Side-chain preferences of a minibinder against a Leptospira cAMP-binding protein

The target was a cAMP-binding protein from Leptospira, possibly just one domain of it: MPTILDFVHSVFTRVYPKDSFIFKEGEESDGNMYFLFQGHLKVSKNRPDSGDKSIKEVFPGEFFGEIALISGRARAMSVQVLSPSAKLGVLNKGVFEKLEKTSPQFLLLLLKNTFEKLNRAEMKLEALYTEIHKKEEESKGSETSSVAREAEVSETSETTDTDLTQDQATAETAVNKES

The starting design was a 64-residue minibinder: LEEFFEYLRDDEKLQRRVMRIIRRHIAEDGDEGAAEILRFVEEVERAFRRVRRAMREIAELLAQ

Computed backbone of the complex, before any changes:
Amino acid sequence: MPTILDFVHSVFTRVYPKDSFIFKEGEESDGNMYFLFQGHLKVSKNRPDSGDKSIKEVFPGEFFGEIALISGRARAMSVQVLSPSAKLGVLNKGVFEKLEKTSPQFLLLLLKNTFEKLNRAEMKLEALYTEIHKKEEESKGSETSSVAREAEVSETSETTDTDLTQDQATAETAVNKES
Amino acid sequence: LEEFFEYLRDDEKLQRRVMRIIRRHIAEDGDEGAAEILRFVEEVERAFRRVRRAMREIAELLAQ
Repeated sequence: MPTILDFVHSVFTRVYPKDSFIFKEGEESDGNMYFLFQGHLKVSKNRPDSGDKSIKEVFPGEFFGEIALISGRARAMSVQVLSPSAKLGVLNKGVFEKLEKTSPQFLLLLLKNTFEKLNRAEMKLEALYTEIHKKEEESKGSETSSVAREAEVSETSETTDTDLTQDQATAETAVNKES
Repeated sequence: LEEFFEYLRDDEKLQRRVMRIIRRHIAEDGDEGAAEILRFVEEVERAFRRVRRAMREIAELLAQ
């Protein structure tokens, strides 16, 4: 009788410490997909000037890394452990196919995982909609401020004023040094 | 935003594959639990459509 125990026994279990990467963006995919048994992970994309930018988080009961089964071979994003440790199941293509044929509980786990992901995605999209709408309202408000700021832009001529105003004001700083 | 939409599109491909697999197994097994699983599949499909609708609404807002 296929059970959760059959799933657990069919996957290779690995434990990762805090801050370690399950895989990194740009790495060639090994064809493995993962299941999070315990812990908390961050999915991120690296930016040269700001470091990793968080895209989403992974919670227990979720699969991730599934893109390797469907599309490109390179990992599109990095996955890093946020919790003190994370316990993962490793599913290669063969294990995945075996489980889908032999374990009704695995199929339900996949459905539940998909449903939870979709609910979270919907919540994120609603938040994004609200944020974009709010930003449009702020653009209307900042229009007036931009005009006022432009009227005072000459004061950033601290670079151009560095010689001038620094002769006078910075000359007071530099003039402080003269005297 | 683009990266999140890309993630959602890739996740959609996996979800469609998962749904196809589940429907195939249910059709083969035909046991009592199959009806409950099929109902849950329908709930998942509705959730999928809600996500696509939400993505479309954002795209429309940005097009304004």

The binder laid two helices along a mostly helical site. Target residues L107, L111, F115, L118, L125, Y129 and I132 formed a long hydrophobic strip, bordered by charged residues such as E100 and E122. The binder's first helix also reached a patch around target E66 and I70. All structures and outcomes here were computed rather than measured, with each verdict on binding resting on an assessment of a predicted interface. Each step was made from, and compared with, the best design so far, called the working design.

Step 1, F4W in the first helix, was predicted to weaken binding. Binder F4 had rested against target A121, K124 and L125, and with tryptophan the binder could not be placed reliably. The larger ring may not have fitted that space.

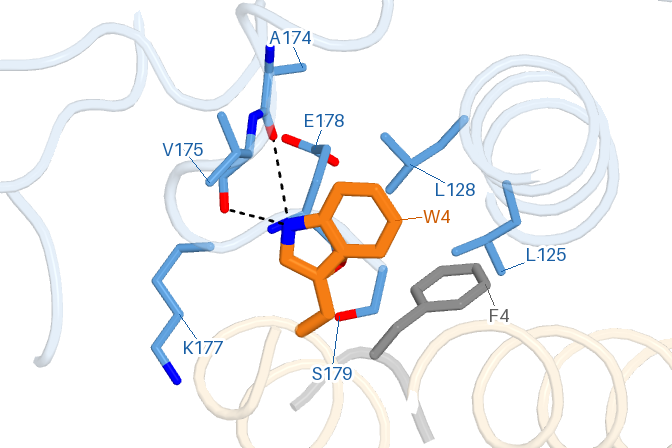
F4W is shown near target L125, L128 and A174, with the old side chain in gray, the new one in orange and target residues in blue. These views use one predicted model apiece and draw its polar contacts as dashes; the discussion ignores those that don't recur across predictions.

Step 2 made the same exchange next door, F5W, and predicted affinity fell. Binder F5 had also leaned on target L125. The variant's placement was uncertain, so crowding at this leucine is only a possible explanation.

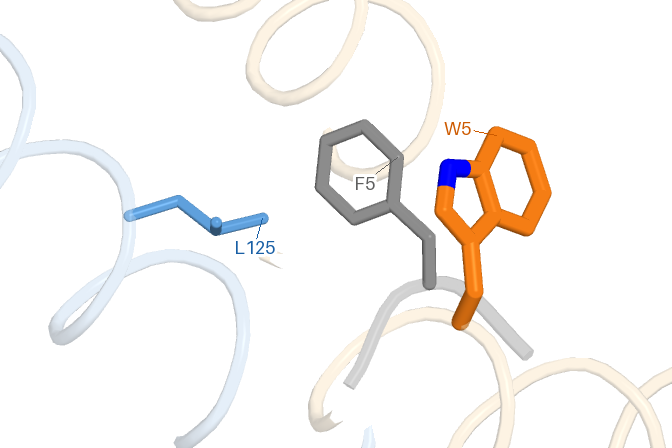
F5W is shown beside target L125.

Step 3, L14Q, was predicted to be neutral. Binder L14 had touched target E66 and I70, whereas the glutamine lay against I67, and binder V18 and I21 picked up the contact with I70. Those neighbours may have compensated for the lost leucine. The mutation was not kept.

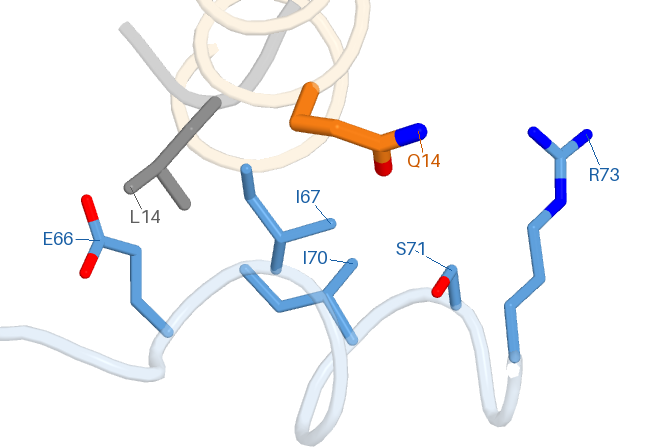
L14Q is shown with target E66, I67 and I70.

Step 4, F48K in the second helix, was predicted to be severely damaging. Binder F48 had sat against target L118, and no dependable complex emerged with lysine. A positive charge was probably costly so close to the hydrophobic strip.

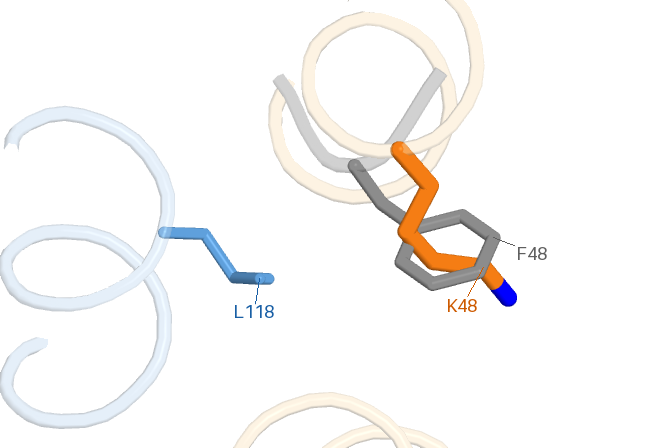
F48K is shown next to target L118.

With E43P in step 5, predicted affinity fell sharply. Binder E43 had only grazed target F115, yet the variant had no well-defined binding position. Proline lacks the backbone hydrogen-bond donor that a helix needs, so the likely cause was distortion of the second helix.

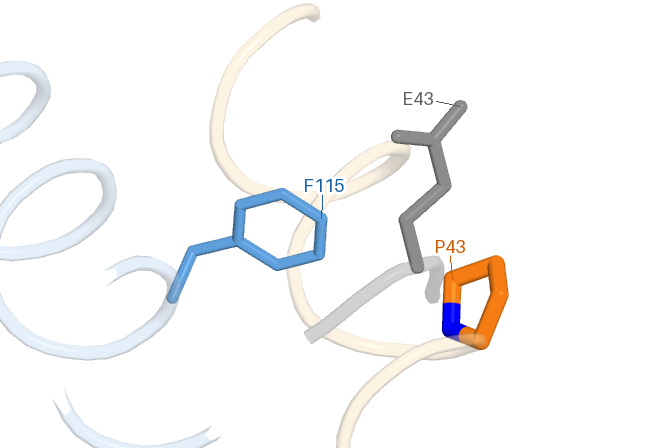
E43P is shown near target F115, with the variant laid onto the earlier design's pose.

Step 6, A47Y, was predicted to be strongly deleterious. The methyl group of binder A47 had nestled against target F115 and L118, and the tyrosine variant could not be positioned with confidence. An interface alanine often marks a close approach between helices, and there was probably no room for a ring.

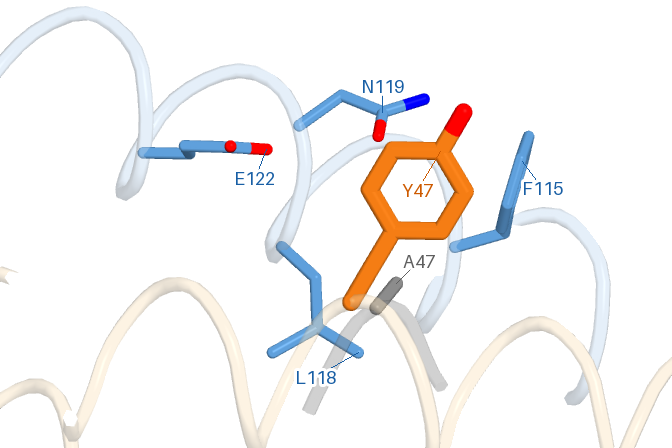
A47Y is overlaid on the earlier pose, among target F115, L118, N119 and E122.

Step 7 combined Y7R+L14E+A54L and was predicted to weaken binding. Binder Y7 had hydrogen-bonded to target K56 and touched M77, binder L14 had met target E66 and I70, and binder A54 had faced target L125. The new contacts could not be trusted. A glutamate near target E66 could have been repelled, but no single mutation can be blamed.

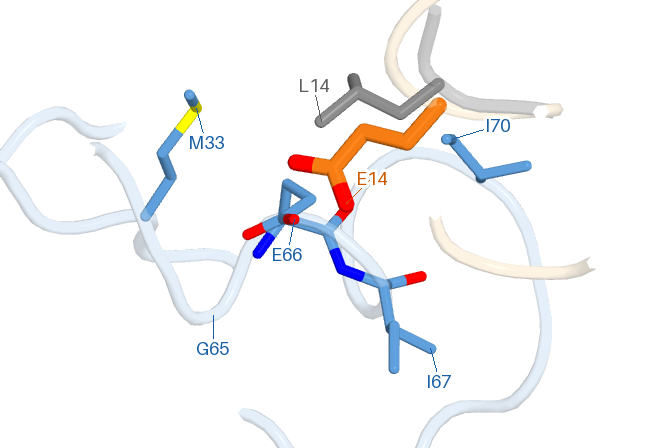
L14E is overlaid on the earlier pose, near target E66, I67 and I70.

In step 8, I58Y, predicted affinity dropped steeply. Binder I58 had fitted against target L125 and Y129, and the variant found no convincing arrangement on the target. A long, rigid ring with a polar tip may have been too much for a spot that held a compact aliphatic group.

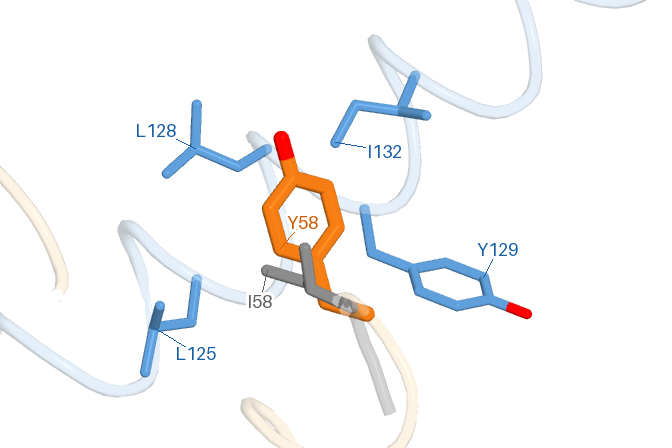
I58Y is overlaid on the earlier pose, with target L125, L128, Y129 and I132.

Step 9, F4P+V41L+A47E, was predicted to be highly damaging. Binder F4 had met target A121, K124 and L125, binder V41 target L111, and binder A47 target F115 and L118. No reliable complex was obtained. Losing the ring at position 4 and putting a charge at position 47 are both plausible causes, but their effects could not be separated from each other or from V41L.

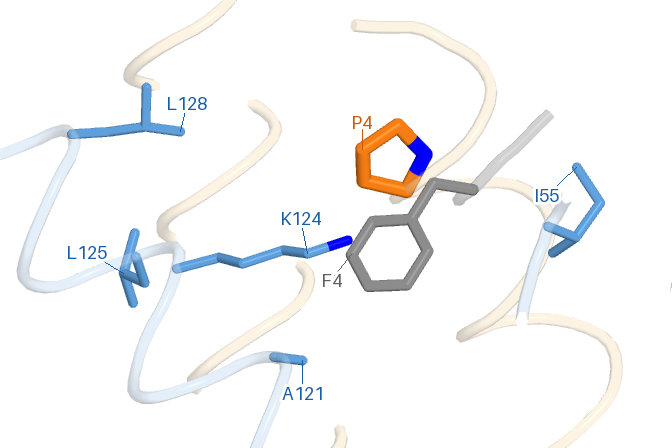
F4P is shown with target A121, K124 and L125.

Step 10, I21S, was predicted to strengthen binding greatly. Binder I21 had pressed a hydrocarbon side chain against target E100. Serine kept that contact and added a hydrogen bond, which probably suited the carboxylate much better. The binder also shifted, forming salt bridges from its R17 to target E100 and from its D10 to target R73, while its Y7 moved from target K56 to I67. The salt bridge from binder E3 to target R47 was lost, as was the contact of binder L8 with target L125. The benefit may therefore have come from the whole rearrangement as well as the hydrogen bond. This variant replaced the start as the working design.

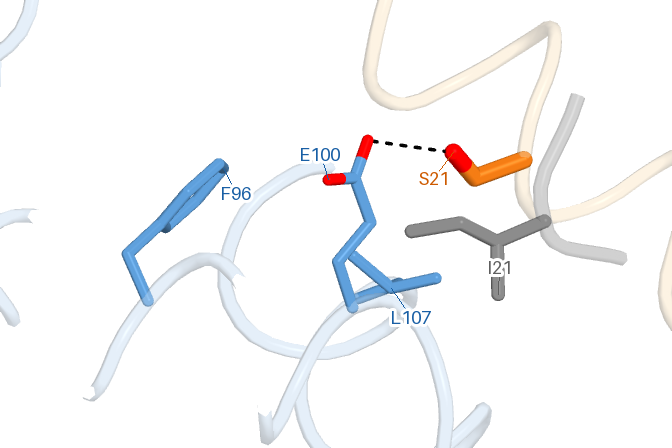
I21S is shown with target F96, E100 and L107.

Step 11, E6R+D11L+E57L, was predicted to be beneficial. Binder D11 had touched target I67, and leucine extended the contact to target E66 and T114 while removing a negative charge near that glutamate. Binder L57 lay against target Y129, as E57 had, but offered the ring a nonpolar surface. Binder R6 made fuller contact with target R73 than E6 had, although this brought like charges together. The step alone could not apportion the credit, and all three mutations were carried forward.

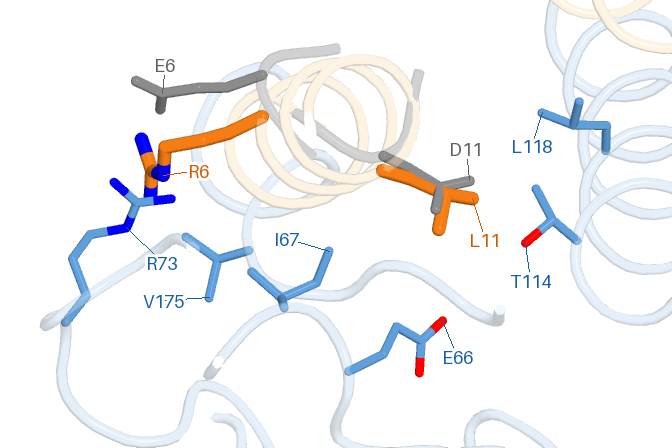
D11L and E6R are shown with target E66, I67, R73 and T114.

Step 12 was the reversion L57E, and predicted affinity fell. Either side chain contacted target Y129, so the difference probably lay in leucine being the better partner for an aromatic ring. Binder E3 also came close to the like-charged target D167. This step isolated position 57 and indicated that its leucine contributed, leaving the roles of binder R6 and L11 unresolved. L57 stayed.

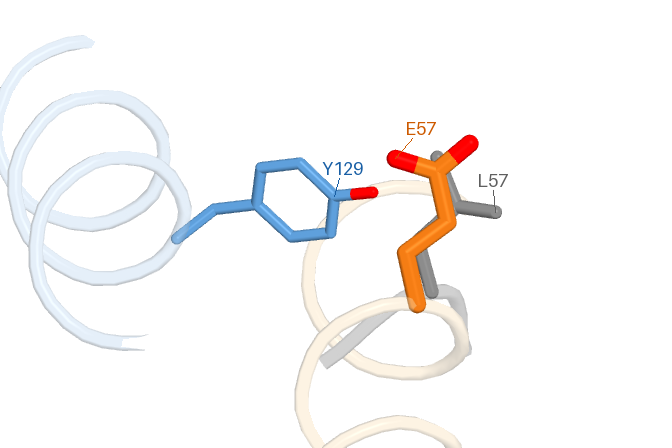
L57E is shown beside target Y129.

Step 13, Y7S+E43L+I58W, was predicted to be very deleterious. Binder position 7 left target I67 for T170, and binder L43 only brushed target F115, where E43 had by then been making proper contact. Binder W58 hydrogen-bonded to the backbone of target L125 and reached I132 but gave up Y129. Nearby, binder M55, L61 and L62 lost contact with target L125, H133 and I132, respectively. Together with I58Y, this suggests that a large ring pushed its neighbours off the target, though the other mutations may have shared the blame.

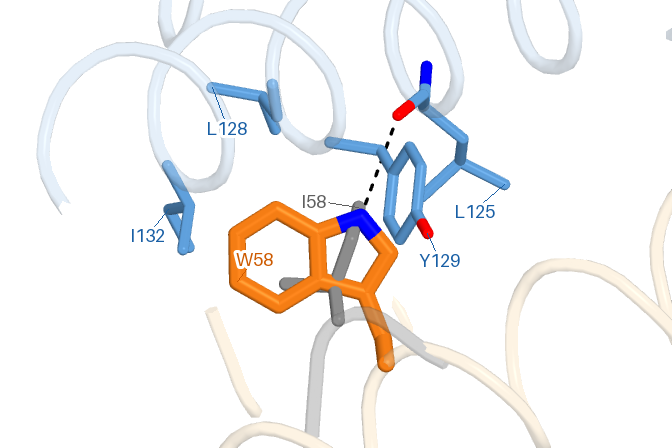
I58W is shown among target L125, L128, Y129 and I132.

Step 14, F48Q, was predicted to be advantageous. Binder F48 had lain against target T114 and L118, whereas glutamine hardly reached L118. The new contacts came from the first helix, where binder L11 met target L118, binder Q15 hydrogen-bonded to the backbone of target T114, and binder L8 regained target L125. Removing the ring may have let that helix settle closer. This also suggests that the trouble with F48K was the lysine more than the missing ring, although the two were tried in different backgrounds. Q48 joined the working design.

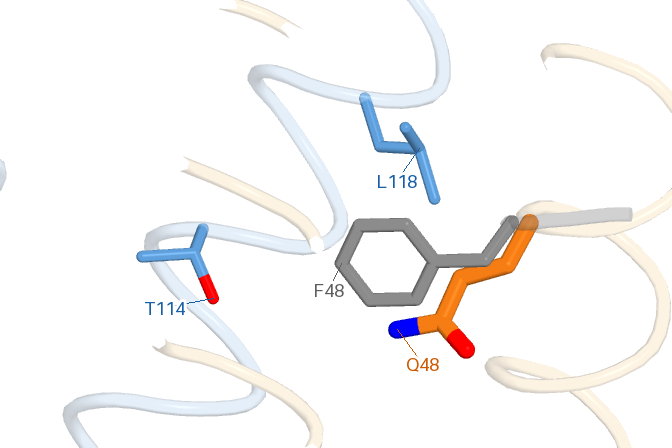
F48Q is shown with target T114 and L118.

Step 15, V18I+I58L+Q64R, was predicted to be tolerated, with no clear gain. Binder I18 touched target L107, L110 and L111 just as valine had. Binder L58 kept target L128 and Y129 but lost L125, and binder position 64 remained at the fringe of target E136. The conservative exchanges apparently preserved the fit, and the working design was unchanged.

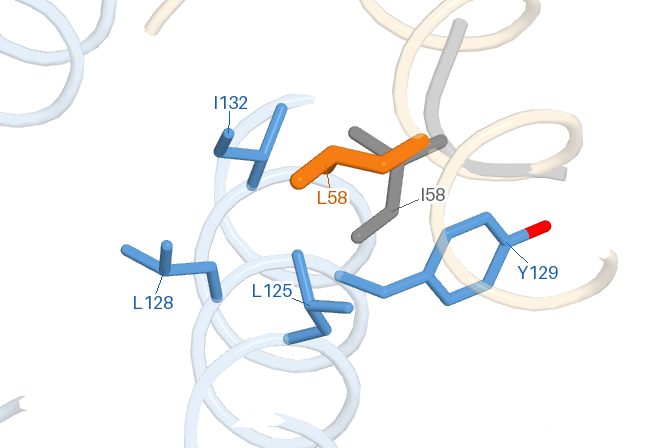
I58L is shown among target L125, L128, Y129 and I132.

Step 16, L61E, left predicted affinity about level. Binder L61 had contacted target Y129, I132 and H133. Glutamate kept Y129 and hydrogen-bonded to H133, but lost I132 and approached the negative charge of target E136. Elsewhere, binder L8 and A47 lost target L125 and F115, respectively. Gains and losses may have cancelled, and the leucine was retained.

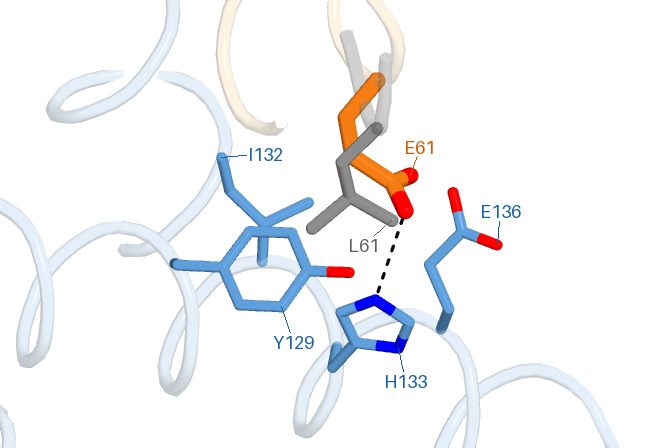
L61E is shown with target Y129, I132, H133 and E136.

The best design overall was that of step 14, which carried E6R+D11L+I21S+F48Q+E57L and was predicted, with a confidently modelled interface, to bind far better than the start: LEEFFRYLRDLEKLQRRVMRSIRRHIAEDGDEGAAEILRFVEEVERAQRRVRRAMRLIAELLAQ

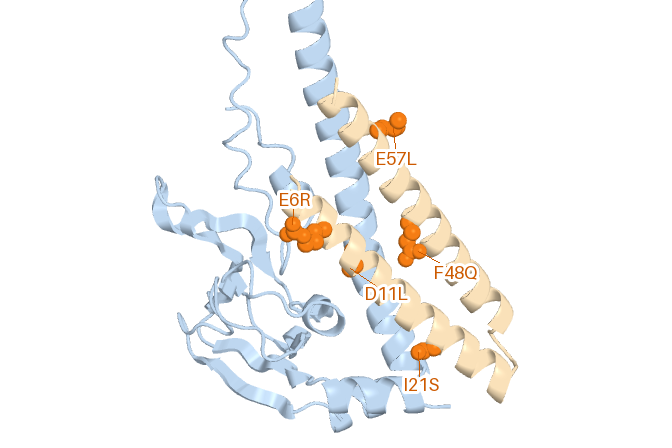
The whole final complex is shown with the target in pale blue, the binder in pale orange and the side chains that differ from the start as orange spheres.

Against this target, the predictions favored covering the hydrophobic strip with nonpolar side chains of matching size. Binder V18, I22, F40, V44 and A47 covered the stretch from target L107 to L118, and binder F4, F5 and L8 gathered around target L125. Farther along, binder L57 and I58 met target Y129. Leucine was preferred to glutamate at 57, and either isoleucine or leucine appeared acceptable at 58. Leucine at binder position 11 reached target I67, T114 and L118, though it was never tested alone.

Beside the strip, the predictions favored polar partners. The largest gain came with a small hydrogen-bond donor at binder position 21 facing target E100, accompanied by salt bridges from binder R17 and D10. Neutral glutamine was preferred to phenylalanine at binder position 48, while position 14 accepted glutamine and position 61 glutamate without benefit. The changes to avoid in the binder, by these predictions, were tryptophan at 4 or 5, large aromatic rings at 47 or 58, lysine at 48, and proline within the second helix.